Mutating a nanobody against an Escherichia coli DUF1870 family protein

The target was a DUF1870 family protein from Escherichia coli, with this sequence: MNAYELQALRHIFAMTIDECATWIAQTGDSESWRQWENGKCAIPDRVVEQLLAMRQQRKKHLHAIIEKVMTPTY

The starting nanobody, numbered sequentially along its chain like the target, was: QVQLQESGGGSVQAGGSLKLSCAASGRTSSLYPMGWFRQAPGQDREFVATIAYGGNTFYADSVKGRFTISRDNAKNTGYLQMNSLKPEDTAVYYCAALLPFGGRGGFMPLYWGQGTQVTVSS

Structure prediction before any mutation:
């Protein structure tokens, strides 16, 4: 995952840098998050793993909404 | 995969206190904020509180000032201290592992505990 993909995912999730630092990185360190989006520092593997889980859950959630029109989920 | 086990539920009189615990296990349990939801009979599950691994918290308006969420990362355990309990706090309380789901305090539960009953009498 590169800095461009990170920034794009944040916009897709509709989150601020402060929210991402608090709830994705879970450090509250917004400056580190800015450095990742600027390409100044490598994105930690733990943060990449969580972002991939969030992206996967977003895909599943959209799929479940589409199927809910045809078959309700519980 | 994450497994969650709640404990500490029970019955108290209004104005009383309870402390709930949530023991988390599994390889990815530290990847997610930990949170609490509650469900009264005939109602939808309601968000109560969440805590990030780093200690930042977010509360529902209905419990602010009365409930305190905390975590012990070494034990992989979260806690919900519930003070000044009211009969309307009566519910099954569920621990959950959460993902952020949009900004402004949106969270999607991924993993649930079995629930623990809290009953507050007048």
């Amino acid at each position: 995952m590169n800095a461009y993909e990170l920034q794009a995912l944040r916009h897709i999730f509709a989150m601020t840098i402060d929210e991402c630092a608090t709830w994705i990185a879970q450090t509250g360190d917004s400056e580190s998050w800015r450095q990742w989006e600027n390409g100044k520092c490598a994105i930690p593997d733990r943060v990449v793993e969580q972002l991939l889980a969030m992206r996967q859950q977003r895909k599943k959630h959209l799929h479940a909404i589409i199927e809910k029109v045809m078959t309700p989920t519980y | 995969q994450v497994q969650l086990q709640e404990s500490g539920g029970g019955s108290v009189q209004a104005g009383g206190s309870l402390k709930l615990s949530c023991a988390a296990s599994g390889r990815t349990s530290s990847l997610y904020p930990m949170g609490w939801f509650r469900q009264a009979p005939g109602q939808d599950r309601e968000f109560v509180a969440t805590i990030a691994y780093g200690g930042n918290t977010f509360y529902a308006d209905s419990v602010k000032g009365r409930f305190t969420i905390s975590r012990d990362n070494a034990k992989n355990t979260g806690y919900l201290q519930m003070n000044s309990l009211k009969p309307e706090d009566t519910a099954v309380y569920y621990c959950a592992a959460l993902l952020p789901f949009g900004g402004r305090g949106g969270f999607m539960p991924l993993y649930w505990g079995q629930g623990t009953q809290v009953t507050v009498s007048s």

All structures and mutation effects described here were predicted by computer, not measured.

Design 1. The mutation L31D, in CDR1, was predicted to boost binding. The binder's Leu31 had rested against Arg46 and Glu49 of a target helix, while its backbone formed hydrogen bonds to the target's Gln26 and Gln50. Aspartate kept those bonds and the contact with Arg46, although it brought a negative charge near Glu49. Elsewhere, the binder's Phe101 gained contact with the target's Arg58. A polar side chain probably suited this charged patch better than a greasy one. This design became the parent sequence, the best so far and the basis for further mutation.

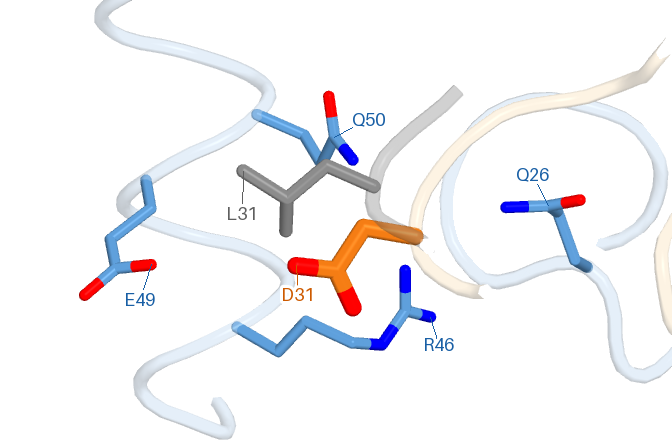
L31D is shown with the target's Gln26, Arg46, Glu49 and Gln50, with the old side chain in gray, the new one in orange and target residues in blue. Dashes in these pictures mark polar contacts in a single prediction; a bond that most other predictions lack is treated as absent in the text.

Design 2. With L99I, in CDR3, computed binding went down. The binder's Leu99 lay across Ala53, Met54 and Gln57 on a target helix, and isoleucine reached only the latter two. Next door, the binder's Pro100 traded contact with the target's Ile24 for Met15. Isoleucine is as large and as hydrophobic as leucine but branches closer to the backbone, so the loss likely reflected shape. Leu99 stayed.

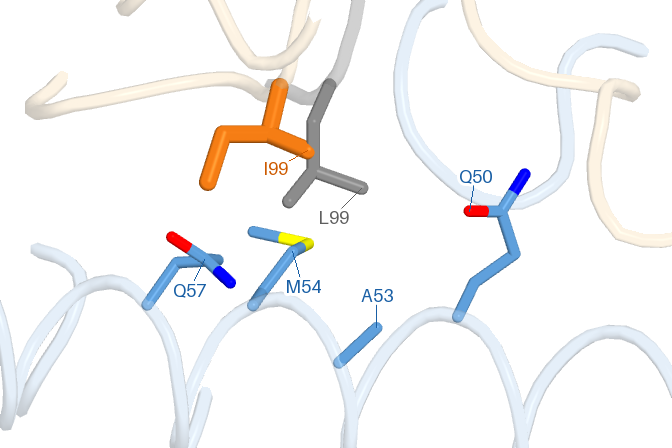
L99I is shown with the target's Gln50, Ala53, Met54 and Gln57.

Design 3. G54L + P100K made the nanobody far less likely to bind, by the model. In CDR2, leucine touched the target's Gln26 and Thr27 but lacked the backbone-to-backbone hydrogen bond that Gly54 had made with Gln26. In CDR3, Pro100 had nestled against the target's Trp23, Ile24 and Met54, whereas lysine met only Trp23. Neighboring contacts rearranged, and the hydrogen bond from the binder's Arg104 to the backbone of the target's Glu19 disappeared. A flexible, charged residue seemed a poor substitute for a rigid ring on a hydrophobic patch, but either mutation could have been responsible. Neither was kept.

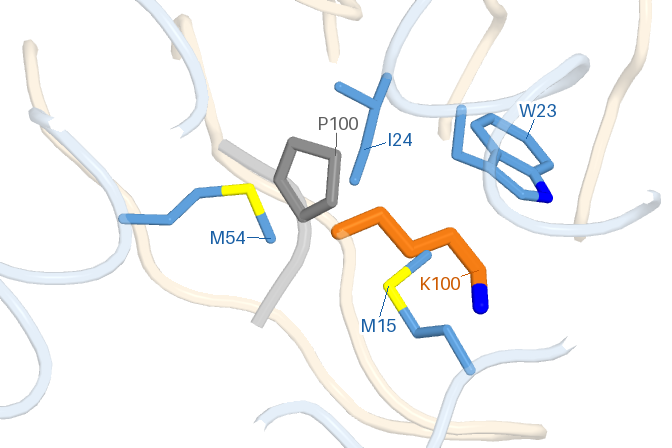
P100K is shown with the target's Met15, Trp23, Ile24 and Met54.

Design 4. S30T + Y32H, both in CDR1, were together predicted to be helpful. The binder's Ser30 had only grazed the target's Gln26, while Thr30 made a backbone hydrogen bond with it. The binder's Tyr32 had leaned on the target's Gln50, and the smaller histidine just brushed Gln26 and Gln50. The new bond may have outweighed the lost packing, or the smaller ring may have let the loop settle. Their separate effects were unknown, and both entered the parent sequence.

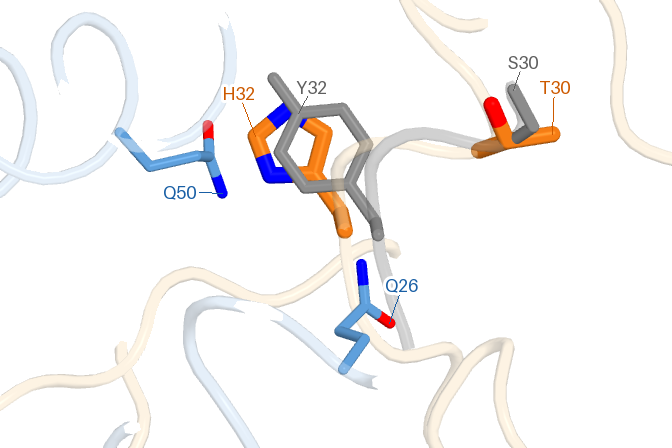
S30T and Y32H are shown with the target's Gln26 and Gln50.

Design 5. F101Y + P109R, both in CDR3, were predicted to diminish binding severely. The binder's Phe101 had lain against the target's Gln57, Arg58 and His61, while Pro109 had no consistent contact with the target. The model could not place the mutant with confidence, so there were no reliable new contacts to interpret. Proline restricts the backbone and may have supported the loop without touching the target, but the hydroxyl added at position 101 was also a possible cause. The pair was discarded.

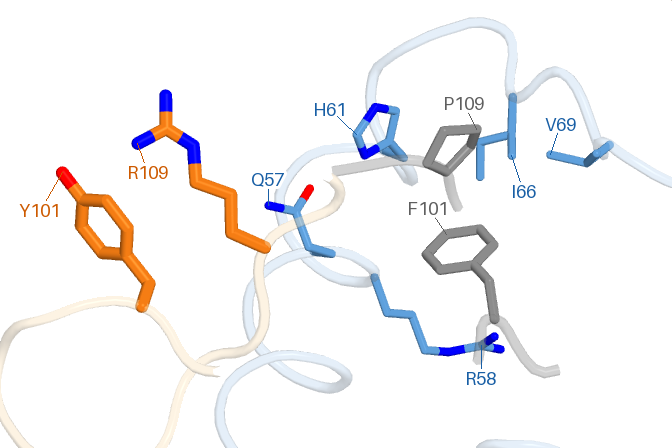
F101Y and P109R, laid onto the parent's pose, are shown with the target's Gln57, Arg58, His61, Ile66 and Val69.

Design 6. The nanobody carrying N56P + F101Y was predicted to bind far worse. Proline in CDR2 touched the target's Thr22, as Asn56 had. Tyrosine in CDR3 kept phenylalanine's contacts with the target's Gln57, Arg58 and His61, and even added a hydrogen bond to His61. These contacts did not explain the drop. F101Y was shared with design 5, which cast suspicion on it, but it was never tested alone, and proline could have strained CDR2. The parent sequence was unchanged.

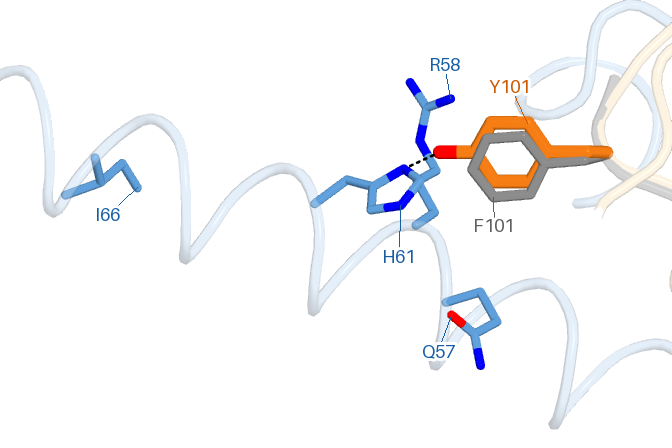
F101Y is shown with the target's Gln57, Arg58, His61 and Ile66.

Design 7. L99F sent computed binding sharply down. The aromatic ring in CDR3 touched the same target residues as leucine: Ala53, Met54 and Gln57. However, the binder's Phe101 lost contact with Gln57, and its Asp31 no longer sat near the target's Glu49, hinting that the larger ring had nudged the interface. Taken with L99I, this suggested that the site favored leucine's particular shape and that hydrophobicity alone was not enough. Leucine was retained.

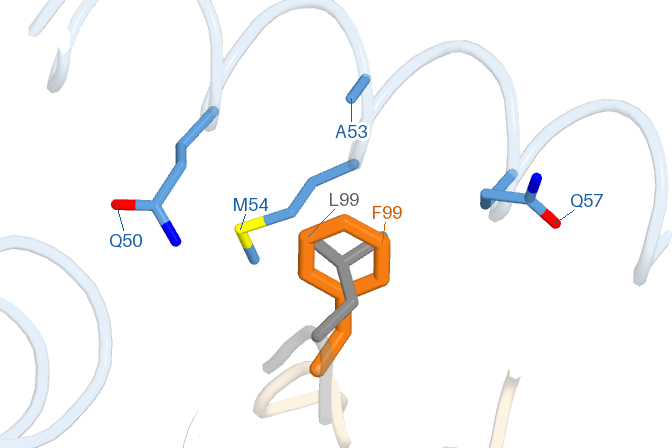
L99F is shown with the target's Gln50, Ala53, Met54 and Gln57.

Design 8. G105S + F107Y, both in CDR3, were predicted to be very harmful. Neither glycine nor serine at binder position 105 held a lasting contact with the target. Tyr107 stayed against the target's Trp23, as Phe107 had, and added a hydrogen bond to it. Yet the binder's Thr30 and Arg104 lost their bonds to the target's Gln26 and Glu19, and its Phe101 left Gln57. Serine may have restricted a turn that needed glycine, or the tyrosine hydroxyl may have displaced the loop. One new hydrogen bond was no guarantee of a better interface, and both mutations were dropped.

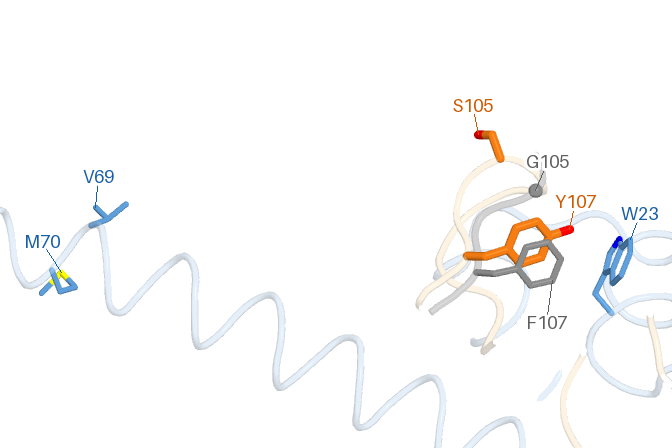
G105S and F107Y are shown with the target's Trp23, Val69 and Met70.

Design 9. G54H + F58L, both in CDR2, made the nanobody more likely to bind, by the model. His54 preserved glycine's backbone-to-backbone bond with the target's Gln26 and added a side-chain hydrogen bond to that residue's backbone. It also spread over the target's Thr22 and the loop formed by Gln26, Thr27 and Gly28. Leu58 took over phenylalanine's contact with the target's Trp23, and the binder's Phe101 gained contact with Phe13. A polar ring able both to pack and to bond plausibly suited the exposed loop backbone, though leucine may have contributed too. Both mutations were carried forward.

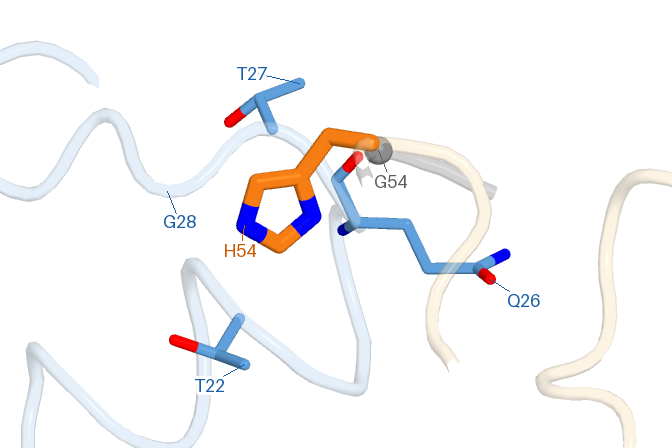
G54H is shown with the target's Thr22, Gln26, Thr27 and Gly28.

Design 10. D31N, in CDR1, left computed binding about the same. Asparagine kept the backbone bonds to the target's Gln26 and Gln50 and replaced the like-charge encounter with Glu49 by a hydrogen bond. The binder's Arg27 gained a salt bridge to Glu49, and its His32 a hydrogen bond to Gln50. Meanwhile, the binder's Phe101 and Gly103 both lost hold of the target's Phe13, so gains and losses may have canceled. Position 31 appeared to favor a small polar residue without needing a charge. The parent sequence kept aspartate.

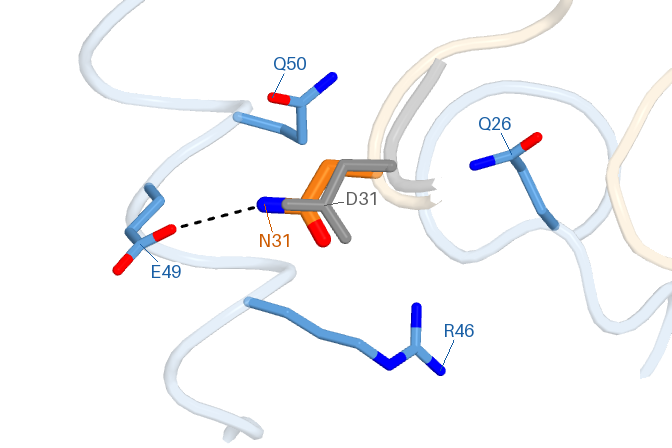
D31N is shown with the target's Gln26, Arg46, Glu49 and Gln50.

Design 11. With N56G, in CDR2, the nanobody was predicted to bind better. The binder's Asn56 had pressed against the target's Thr22, whereas glycine only skimmed Thr22 and Trp23, so added contact could not account for the gain. Glycine can adopt backbone angles that other residues find costly, and it may have eased the CDR2 turn or relieved crowding against the target helix. This single mutation joined the parent sequence.

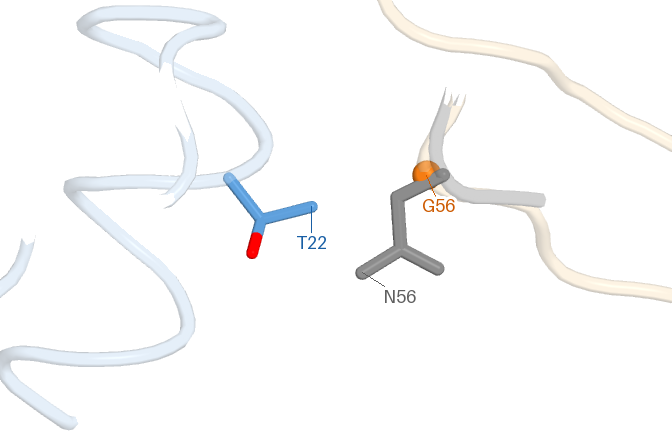
N56G is shown with the target's Thr22.

Design 12. G103I, in CDR3, was predicted to be harmful. The binder's Gly103 had made a backbone-to-backbone hydrogen bond with the target's Phe13. Isoleucine instead lay against the target's Arg58 and Leu62, and the nanobody shifted on the target. The binder's Ala52 picked up Thr22, but its Phe101 left Phe13 and its Arg104 lost the bond to Glu19. A branched side chain probably could not fit where the loop approached the target's backbone so closely. Glycine remained.

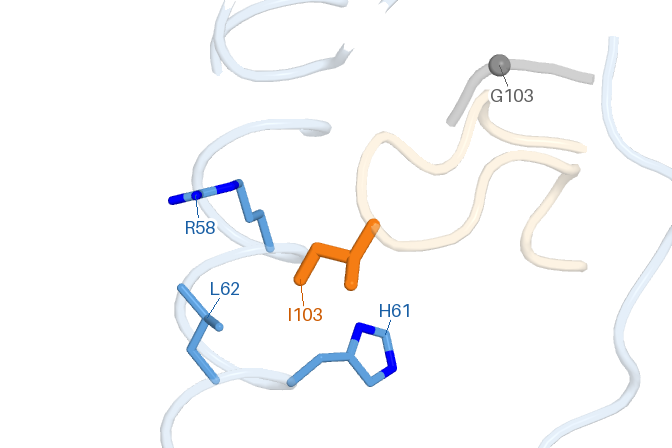
G103I is shown with the target's Arg58, His61 and Leu62, with the parent laid onto the new pose.

Design 13. Computed binding fell steeply with L58F + G102I. Restoring phenylalanine in CDR2 preserved the contact with the target's Trp23. In CDR3, Gly102 had lightly touched the target's Phe13 and Met15, while isoleucine found no stable partner. The binder's Ala52 gained Thr22, but its Phe101 lost Phe13 and Gln57, and the bond from Arg104 to the target's Glu19 broke again. The clustering of losses in CDR3 pointed toward G102I, although a cost from L58F could not be excluded. Neither was adopted.

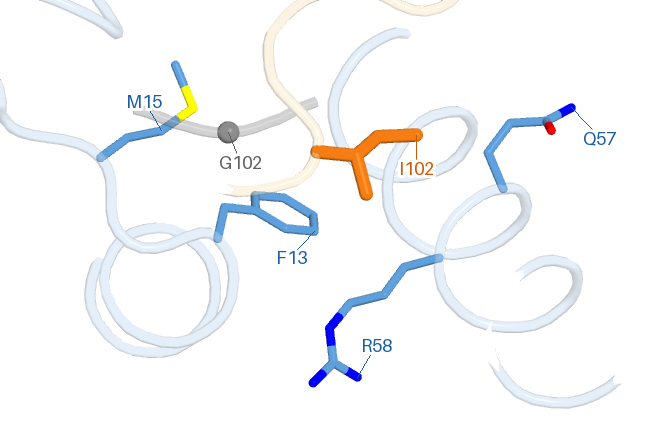
G102I is shown with the target's Phe13, Met15, Gln57 and Arg58.

Design 14. H54N + L58H, both in CDR2, were predicted to diminish binding. Asn54 kept the main-chain bond with the target's Gln26, and its side chain bonded to the backbone of Thr27 rather than Gln26. It no longer reached Thr22 or Gly28, although the binder's Ala52 now touched Thr22. His58 still met the target's Trp23, but with a more polar surface than leucine had offered. Reduced coverage of the target loop, a poorer partner for tryptophan, or both could have explained the decline. The parent sequence stood.

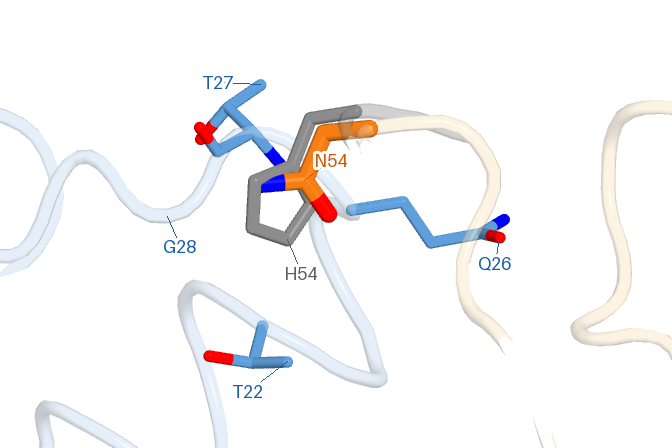
H54N is shown with the target's Thr22, Gln26, Thr27 and Gly28.

Design 15. G103Y + F107K, both in CDR3, left the nanobody much less likely to bind, by the model. Tyr103 gave up glycine's backbone bond with the target's Phe13 and made no dependable contact in return. Lys107 abandoned the target's Trp23, which phenylalanine had covered, and merely grazed Ala14. The binding pose moved, and the binder's Pro100, Phe101 and Arg104 lost the target's Ile24, Phe13 and Glu19, respectively. Bulk at position 103 and charge in place of an aromatic ring were both plausible causes. The pair was set aside.

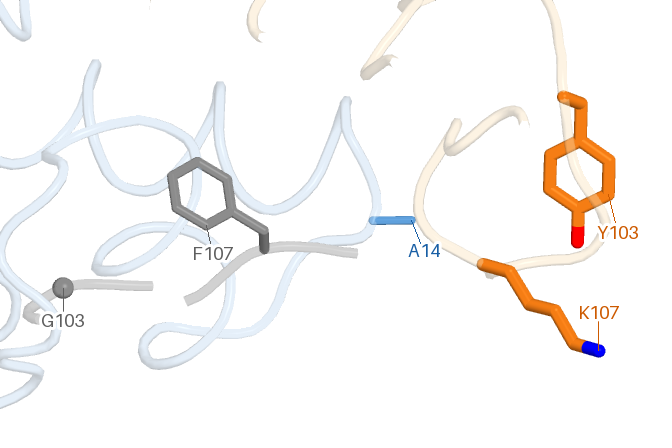
G103Y and F107K are shown with the target's Ala14, with the parent laid onto the new pose.

Design 16. The design with G56R + G102M was predicted to bind much worse. Arginine in CDR2 pressed on the target's Thr22 and Trp23, which glycine had only skimmed. Methionine in CDR3 made just a glancing contact with the target's Phe13, and the binder's Phe101 lost its contact there. The result fitted a preference for glycine at both positions, as designs 11 and 13 had suggested, but did not separate the two effects. Both glycines were kept.

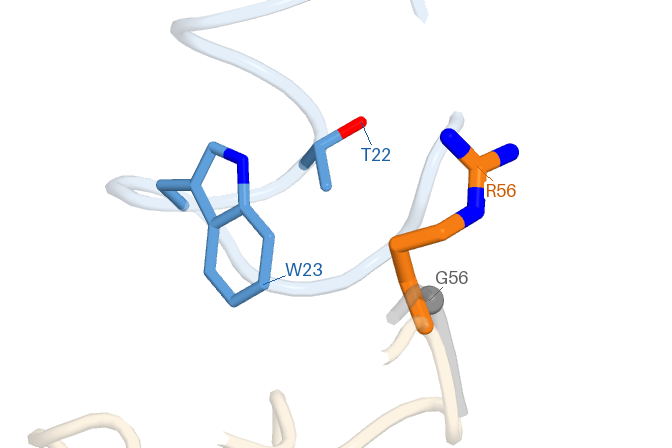
G56R is shown with the target's Thr22 and Trp23.

The best overall was design 11, which carried S30T + L31D + Y32H + G54H + N56G + F58L. It was predicted to bind far better than the starting nanobody, with a confidently modelled interface. Its sequence was: QVQLQESGGGSVQAGGSLKLSCAASGRTSTDHPMGWFRQAPGQDREFVATIAYHGGTLYADSVKGRFTISRDNAKNTGYLQMNSLKPEDTAVYYCAALLPFGGRGGFMPLYWGQGTQVTVSS

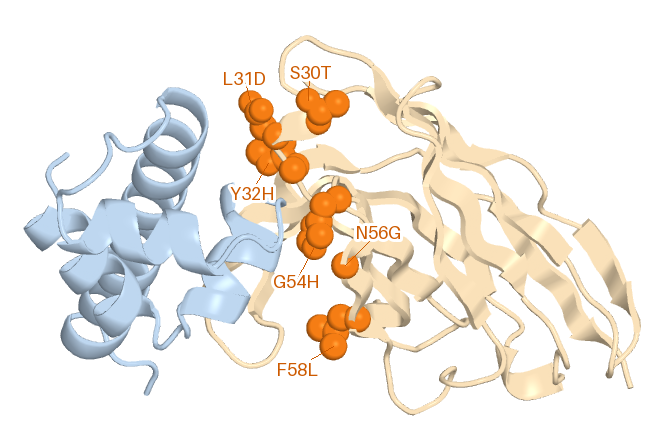
The whole final complex is shown with the target in pale blue, the binder in pale orange and the side chains that differ from the start as orange spheres.

The predictions favored a binder that covered the target's Trp23 with largely nonpolar side chains, supplied here by Pro33, Thr50, Ala52, Leu58, Pro100 and Phe107. Beside that patch, the target's Gln26 anchored backbone hydrogen bonds involving the binder's Thr30, Asp31, Tyr53 and His54. The preferred residues were small and polar at binder position 31, histidine at 54 (adopted together with leucine at 58) and glycine at 56.

Along the target helix from Ala53 to Arg58, the predictions favored leaving CDR3 as it began. Leucine was preferred at 99, Pro100 and Phe101 supplied further packing, and Met108 lay against the target's Gln57. The binder's Gly103 and Arg104 held the target's backbone at Phe13 and Glu19, and every design that lost the Glu19 bond was predicted to bind worse. The changes to avoid were reshaping Leu99 and adding bulk at Gly103. With less certainty, because they came in pairs, the predictions also disfavored replacing Gly102, Gly105 or Pro109, putting lysine at 100 or 107, and swapping Phe101 or Phe107 for tyrosine, even when that offered a new hydrogen bond.